Our target was a SpoIIAA-like protein from Pontibacter. The site in question combined a helical surface, bearing phenylalanine, histidine and lysine side chains, with nearby loops and a methionine.

The target had this sequence: MMLTSTPSENLQQVYLLSNDFVEIIHDALHATLLVRWLRPVQSHEYRLGIEETGRVLLKLGLEKLLVNNQRMGVLTMDDQGWLAAISIRMISQSNLKQLAIISSTDFFQQHTNEKLDSRVKEQTPFFDTQYFLMEREGMEWLKGC

We began a ranked series of variants from this 93-residue minibinder: SHSRAEARAALEEAGRLLQELLDHTRRIGEDFVAEDAQVGLAEVRKALRDPSAAAVRQIARNVRRWIRNQFPPSDPVIQRVLPRVRRLVRAFN

Computed backbone of the complex, before any changes:
């Protein structure tokens, strides 16, 4: 018995940026932008990845974003402030409707994600944020399942 | 193996560690890091409702990671607190 359906999902994914700390992937089949942090990052690395994510989100007009923070550490306060400001600007100009955040089991990271999301939502058009421990779960939610 | 009483004692120690860090962060004016310490204290209080080795492991590992990310290793308070956190991590896996 051959498992013939599994590889087809990956044929529609285009890596827009891939280096040792972040992958930014366009999943054209599901009209979704995926950002996957590969390790804890320094401030300049984090800011580069977020800026590129915003640029692509706006350029492609995508409504769905998945951010995998499982391997990312806890952000510094300066980076949290910076992220909030740039997110407000980017999201206000975007078509974003749904954000899936893949978290680690670290409750400090989970709290930071929730705090930042709330802070951004105070100053942007509505978008729905949901939290998952597994990337597959986030993708299923974005697909409407 | 770890009894409920052993887990409770470990959680109480984790609470004391986090309180020391909360007091420290307030003294040095790091209000946002102090908020994180309060989150940690809330997790300890939640775990104390039903103490378990799994809760100790989660809390101790999260606190160790948080300390290493947020504080310089030269901080005298961290030099006193981090070994106590590491002891909890080792004792519960």
């Amino acid at each position: 018995m051959m498992l013939t359906s599994t590889p087809s999902e990956n044929l529609q994914q285009v890596y827009l940026l891939s280096n040792d700390f972040v992958e930014i992937i366009h999943d054209a089949l599901h009209a979704t932008l995926l950002v996957r942090w590969l390790r804890p990052v320094q401030s300049h690395e984090y800011r580069l990845g977020i800026e590129e994510t915003g640029r692509v989100l706006l350029k492609l007009g995508l409504e769905k974003l998945l951010v995998n923070n499982q391997r990312m550490g806890v952000l510094t306060m300066d980076d949290q402030g910076w992220l909030a400001a740039i997110s407000i600007r980017m999201i206000s100009q975007s078509n974003l409707k749904q954000l899936a955040i893949i978290s680690s089991t670290d409750f400090f990271q989970q709290h930071t994600n929730e705090k930042l999301d709330s802070r951004v939502k105070e100053q942007t058009p509505f978008f729905d944020t949901q939290y998952f421990l597994m990337e597959r779960e986030g993708m299923e939610w974005l697909k409407g399942c | 193996s770890h009894s409920r009483a052993e887990a409770r004692a470990a959680l109480e120690e984790a609470g004391r560690l986090l309180q020391e860090l909360l007091d420290h962060t307030r003294r040095i004016g790091e209000d946002f890091v102090a908020e994180d310490a309060q989150v940690g204290l809330a997790e300890v209080r939640k775990a104390l409702r039903d103490p378990s080795a799994a809760a100790v492991r989660q809390i101790a590992r999260n606190v160790r990671r948080w300390i290493r990310n947020q504080f310089p290793p030269s901080d005298p308070v961290i030099q006193r607190v981090l070994p106590r956190v590491r002891r909890l991590v080792r004792a519960f896996n």

All the structures and effects you will meet here were predicted by a structural model, so they are plausible but unmeasured.

At the start, the binder met the target with its second and third helices. Binder residues Asp36, Val63 and Trp66 gathered around target Phe108, while the binder's Glu43 and Ile59 lay against target Phe107, and its Asn62 touched both. Binder Glu35 and Arg65 formed salt bridges with target Lys115 and Asp106, respectively. Each mutant was made from, and compared with, the best design so far, which I'll call the template.

The first mutant was p.Phe32Ile, and computed binding stayed about level. On the binder's second helix, isoleucine rested against target Met77 as phenylalanine had, so the ring seemed to offer nothing special in this setting. The template was unchanged.

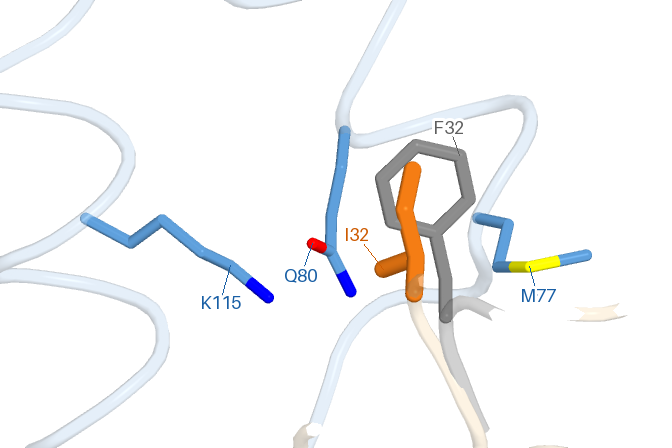
Here is p.Phe32Ile, with the old side chain in gray, the new one in orange, and target Met77, Gln80 and Lys115 in blue. The close-ups each come from a single predicted structure, whose polar contacts are dashed; the description keeps to bonds found in a majority of the models.

With p.Val39Gly + p.Trp66Val, computed binding went down sharply. Binder Val39 had leaned on target His111, and binder Trp66 on target Phe108, but the mutant could not be placed reliably. Removing nonpolar bulk from both helices probably hollowed out the interface, although neither swap could be blamed alone.

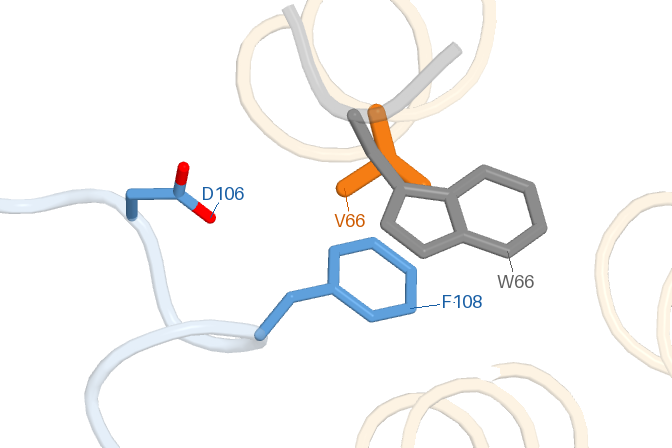
The p.Trp66Val swap is shown beside target Asp106 and Phe108.

Next came p.Asp36Met, and computed binding went up. Both side chains reached from the second helix to target Phe108, so the partner stayed the same while the chemistry changed. A carboxylate is costly to shield from water, and flexible, nonpolar methionine probably suited the aromatic ring better. This mutant became the template.

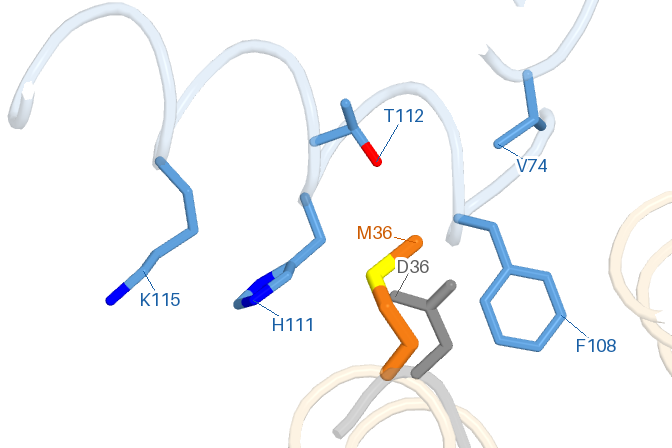
Around p.Asp36Met are target Val74, Phe108, His111, Thr112 and Lys115.

The swap p.Arg65His left computed binding much as it was. This third-helix position gave up its salt bridge to target Asp106 and settled against target Gly73. Perhaps the new contact compensated, or perhaps the bridge was worth little. The template kept arginine.

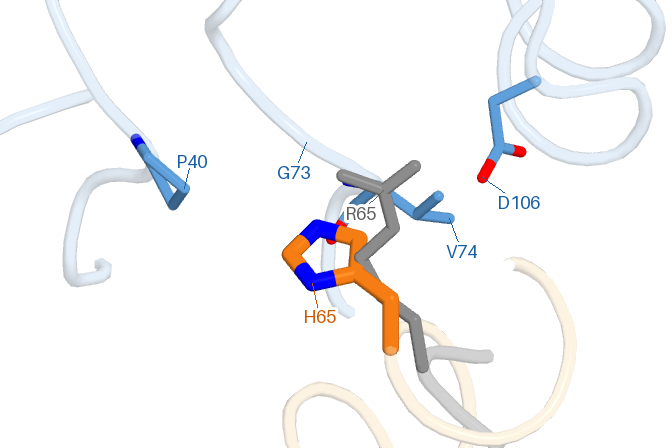
This view shows p.Arg65His with target Pro40, Gly73, Val74 and Asp106.

For p.Trp66Phe, computed binding held steady. The smaller ring still met target Phe108, and binder Val39 now touched that residue too. A phenyl ring apparently did tryptophan's job adequately here, but the swap was not carried forward.

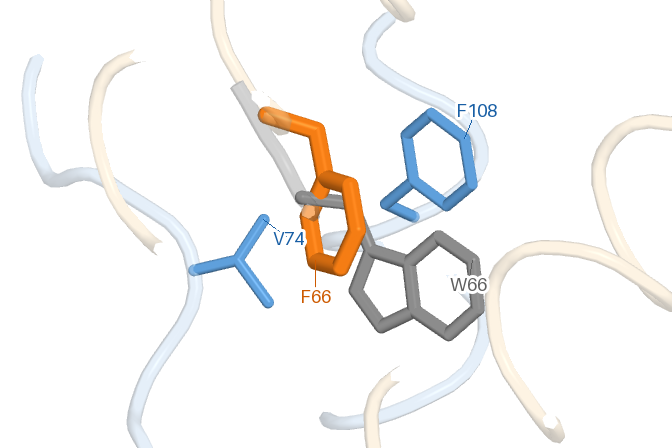
Target Val74 and Phe108 are drawn next to p.Trp66Phe.

The pair p.Ala14Ile + p.Glu30Asn made no real difference to computed binding. Binder position 14 sat in the first helix and position 30 in a loop. Neither held a lasting contact with the target before or after, which probably explained the result. Neither swap was kept.

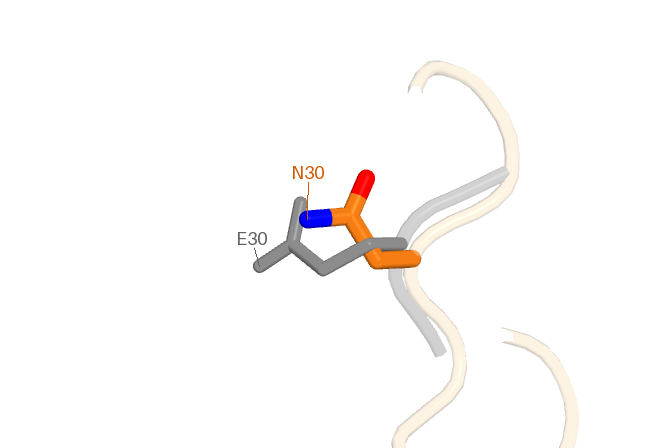
The p.Glu30Asn swap is shown with the old binder laid onto the new pose, and no target residue near enough to draw.

With p.Val39Glu, computed binding went down a long way. Valine had sat on the second helix against target His111, and with glutamate no dependable binding arrangement emerged. My reading is that a longer, charged side chain fitted poorly where a compact nonpolar one had been.

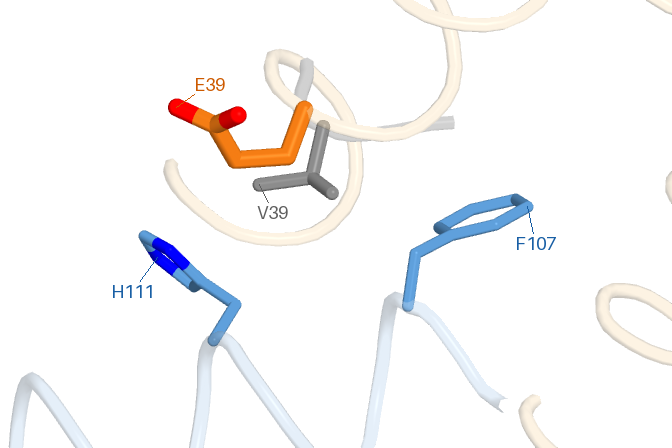
Here p.Val39Glu appears with target Phe107 and His111.

The mutant p.Met36Glu + p.Trp66Phe sent computed binding steeply down. Both original residues had touched target Phe108, and the binder's placement now became uncertain. Remember that p.Trp66Phe alone was tolerated on this template. That pointed to glutamate, probably because it brought charge back beside the target's ring, though the swaps may have aggravated each other.

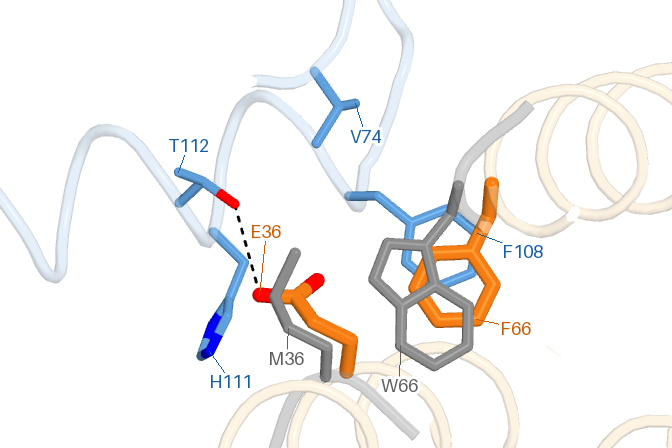
The pair p.Met36Glu + p.Trp66Phe is shown among target Val74, Phe108, His111 and Thr112.

After p.Glu30Ile, computed binding was essentially unchanged. Neither the acid nor its nonpolar replacement engaged the target consistently from this binder loop. Extra hydrophobic surface seemed to be of little use without a partner, and the template stood.

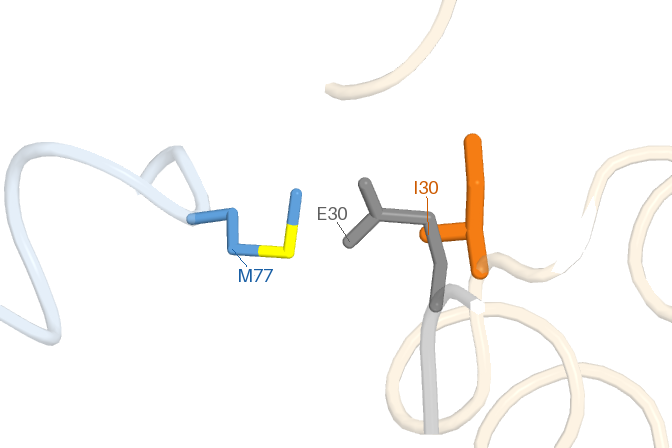
This close-up shows p.Glu30Ile and target Met77.

Then came p.Val39Asp, and computed binding went down heavily. Where valine had rested on target His111, there was no longer a trustworthy complex to inspect. Aspartate is shorter than glutamate, yet both fared badly, which suggested that charge or lost nonpolar contact mattered more than length.

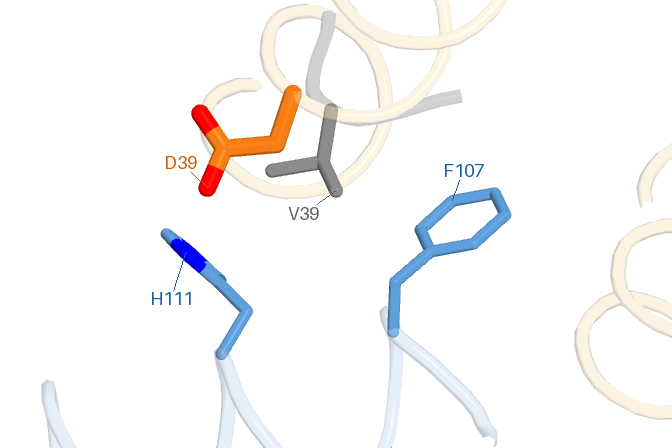
Target Phe107 and His111 accompany p.Val39Asp.

With p.Gln58Arg + p.Gln70Asn, computed binding went down. On the binder's third helix, Gln58 had only grazed target Thr105 and Phe107, whereas arginine formed a hydrogen bond to the Thr105 backbone. Binder Gln70 had hydrogen-bonded to the backbone of target Leu75, whereas asparagine held no regular contact. The shorter amide may have fallen out of reach, but the swaps were never tested separately.

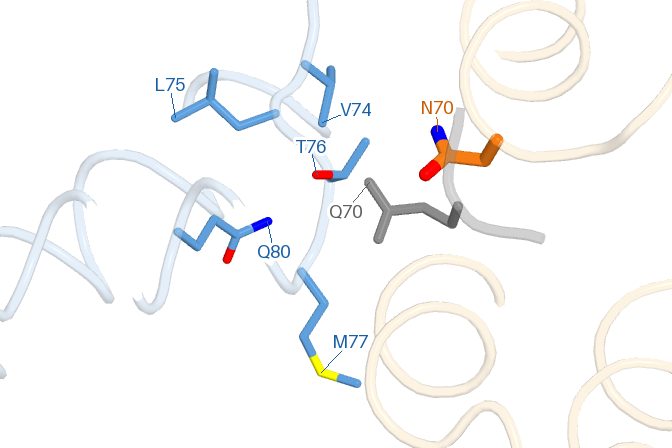
The p.Gln70Asn swap is drawn with target Val74, Leu75, Thr76, Met77 and Gln80.

The combination p.Phe32Ile + p.Glu35Leu drove computed binding far down. In this template, binder Phe32 had no stable contact, while binder Glu35 hydrogen-bonded to target His111 and lay against target Lys115 in a salt bridge. The mutant had no convincing placement. Leucine can make neither polar interaction, so it was the likelier culprit, although p.Phe32Ile had been neutral only on an earlier template.

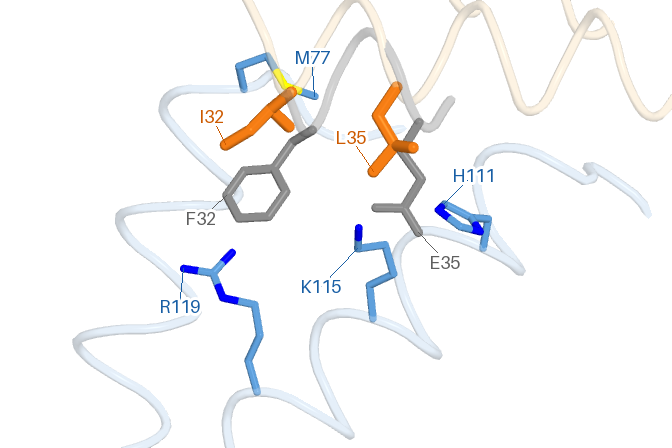
Here p.Phe32Ile + p.Glu35Leu is seen with target Met77, His111, Lys115 and Arg119.

For p.Asn69Lys, computed binding went up. Asparagine, on the third helix, had hydrogen-bonded to the backbone of target Val74. Lysine instead reached the backbone of target Val41 and lay along target Val74 and Thr76. Its length probably suited these loops, offering a hydrocarbon stem for packing and an amine for hydrogen bonding. The template now carried both Met36 and Lys69.

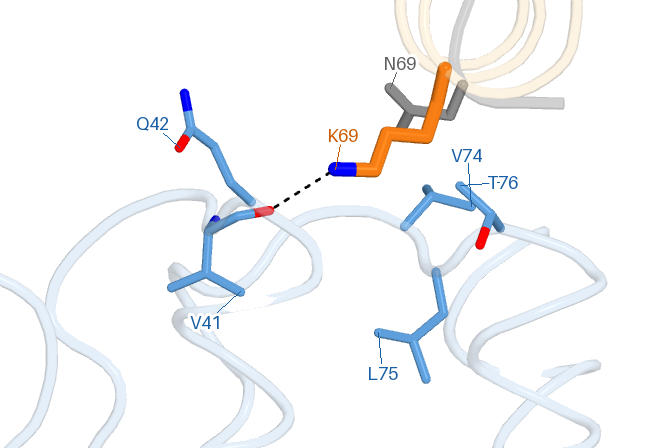
Around p.Asn69Lys are target Val41, Gln42, Val74, Leu75 and Thr76.

On that template, p.Trp66Leu brought computed binding down. Leucine still touched target Phe108, and binder Val39 gained a contact with it, much as in the phenylalanine mutant. The contacts alone therefore did not explain the drop. In these surroundings, leucine may have covered the target's ring less well than an aromatic side chain.

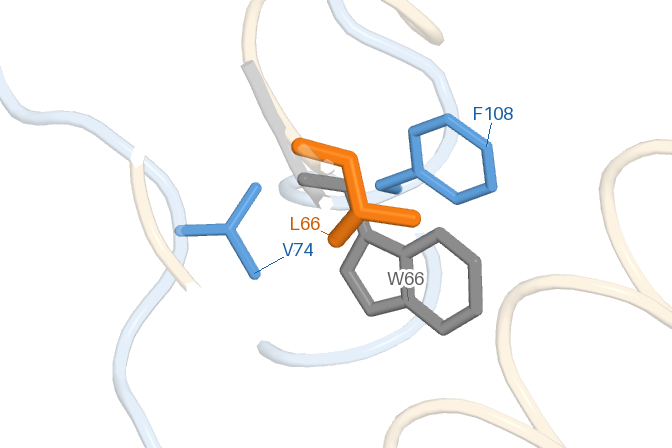
This view places p.Trp66Leu beside target Val74 and Phe108.

With p.Met36Asp + p.Trp66Leu, computed binding went down by a wide margin. Both binder positions still met target Phe108, but aspartate lacked the contact that methionine had by now made with target His111. The loss exceeded that from p.Trp66Leu alone, supporting the idea that position 36 was better served by a long nonpolar side chain than by an acid.

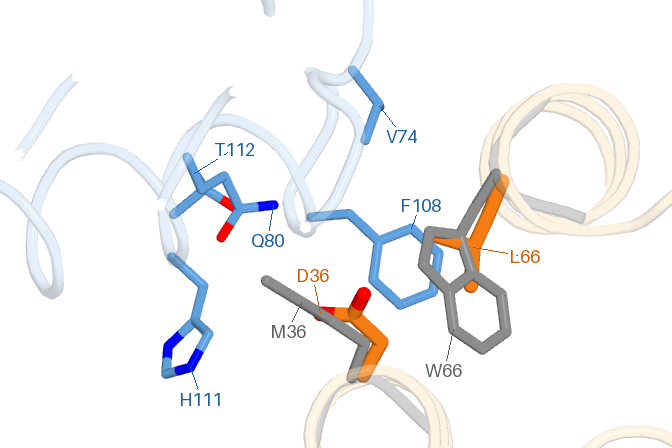
The pair p.Met36Asp + p.Trp66Leu appears with target Val74, Gln80, Phe108, His111 and Thr112.

The swap p.Phe32Ile returned on the current template, and computed binding went down. Phenylalanine had been touching target Met77 and Lys115. Isoleucine kept only Met77, which binder Val33 now also reached. Those changes did not establish a cause, but notice that a swap once neutral behaved differently in a new background.

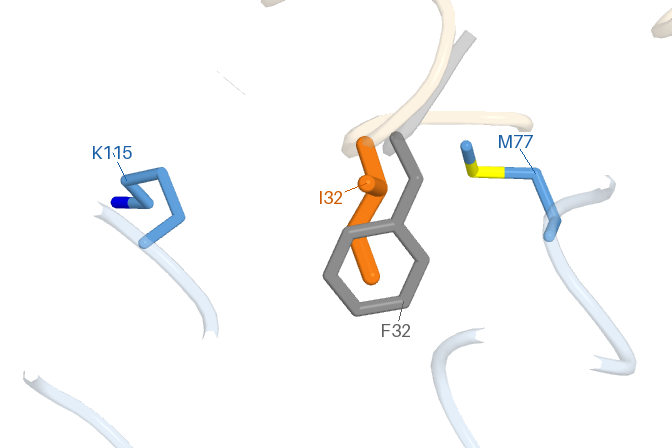
Target Met77 and Lys115 are shown with p.Phe32Ile.

With p.Phe32Gly + p.Trp66Leu, computed binding went up. Glycine lost phenylalanine's contact with target Lys115 and only brushed target Met77, while leucine took over from tryptophan against target Phe108. Meanwhile, binder Val33 and Met36 gained contacts with Met77, and binder Val39 with Phe108. Since p.Trp66Leu alone had hurt this same template, glycine made the difference, perhaps by letting its neighbours settle closer. It was never tried alongside tryptophan, so we cannot say whether it needed the leucine. Both swaps were kept.

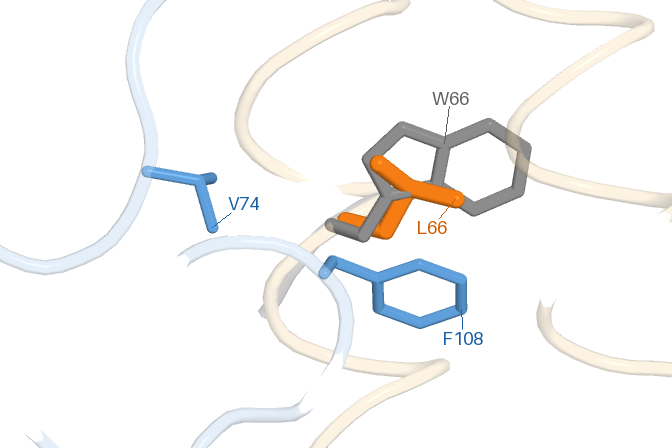
The p.Trp66Leu swap of this pair is drawn with target Val74 and Phe108.

That mutant was the best overall. It carried p.Phe32Gly + p.Asp36Met + p.Trp66Leu + p.Asn69Lys, its computed binding was far above that of the start, and its interface was predicted with confidence.

Its sequence was: SHSRAEARAALEEAGRLLQELLDHTRRIGEDGVAEMAQVGLAEVRKALRDPSAAAVRQIARNVRRLIRKQFPPSDPVIQRVLPRVRRLVRAFN

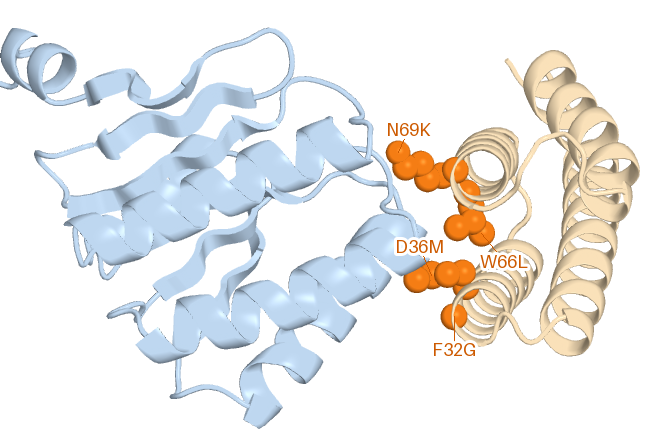
The whole final complex shows the target in pale blue, the binder in pale orange, and the side chains that differ from the start as orange spheres.

So what did this target want from a binder? The predictions favored a nonpolar cluster around target Phe108, with a flexible methionine at binder position 36 and a compact valine at 39, both also reaching target His111. At binder position 66 they accepted an aromatic ring, or leucine when paired with glycine at 32. The binder's Val33, Glu43, Ile59, Asn62 and Val63 completed the packing against target Met77, Phe107 and Phe108, but were never varied.

Around that cluster, the predictions favored polar side chains with reach, most clearly binder Lys69 against the target's loops. Paired swaps gave weaker grounds for keeping binder Glu35 beside target His111 and Lys115, and binder Gln70 against the target backbone. Binder position 65 accepted arginine or histidine, and swaps away from the interface gained nothing. The things to avoid in the binder, as modelled, were acids at 36 or 39, shrinking 39 and 66 together, and leucine at 66 while the bulky phenylalanine remained at 32.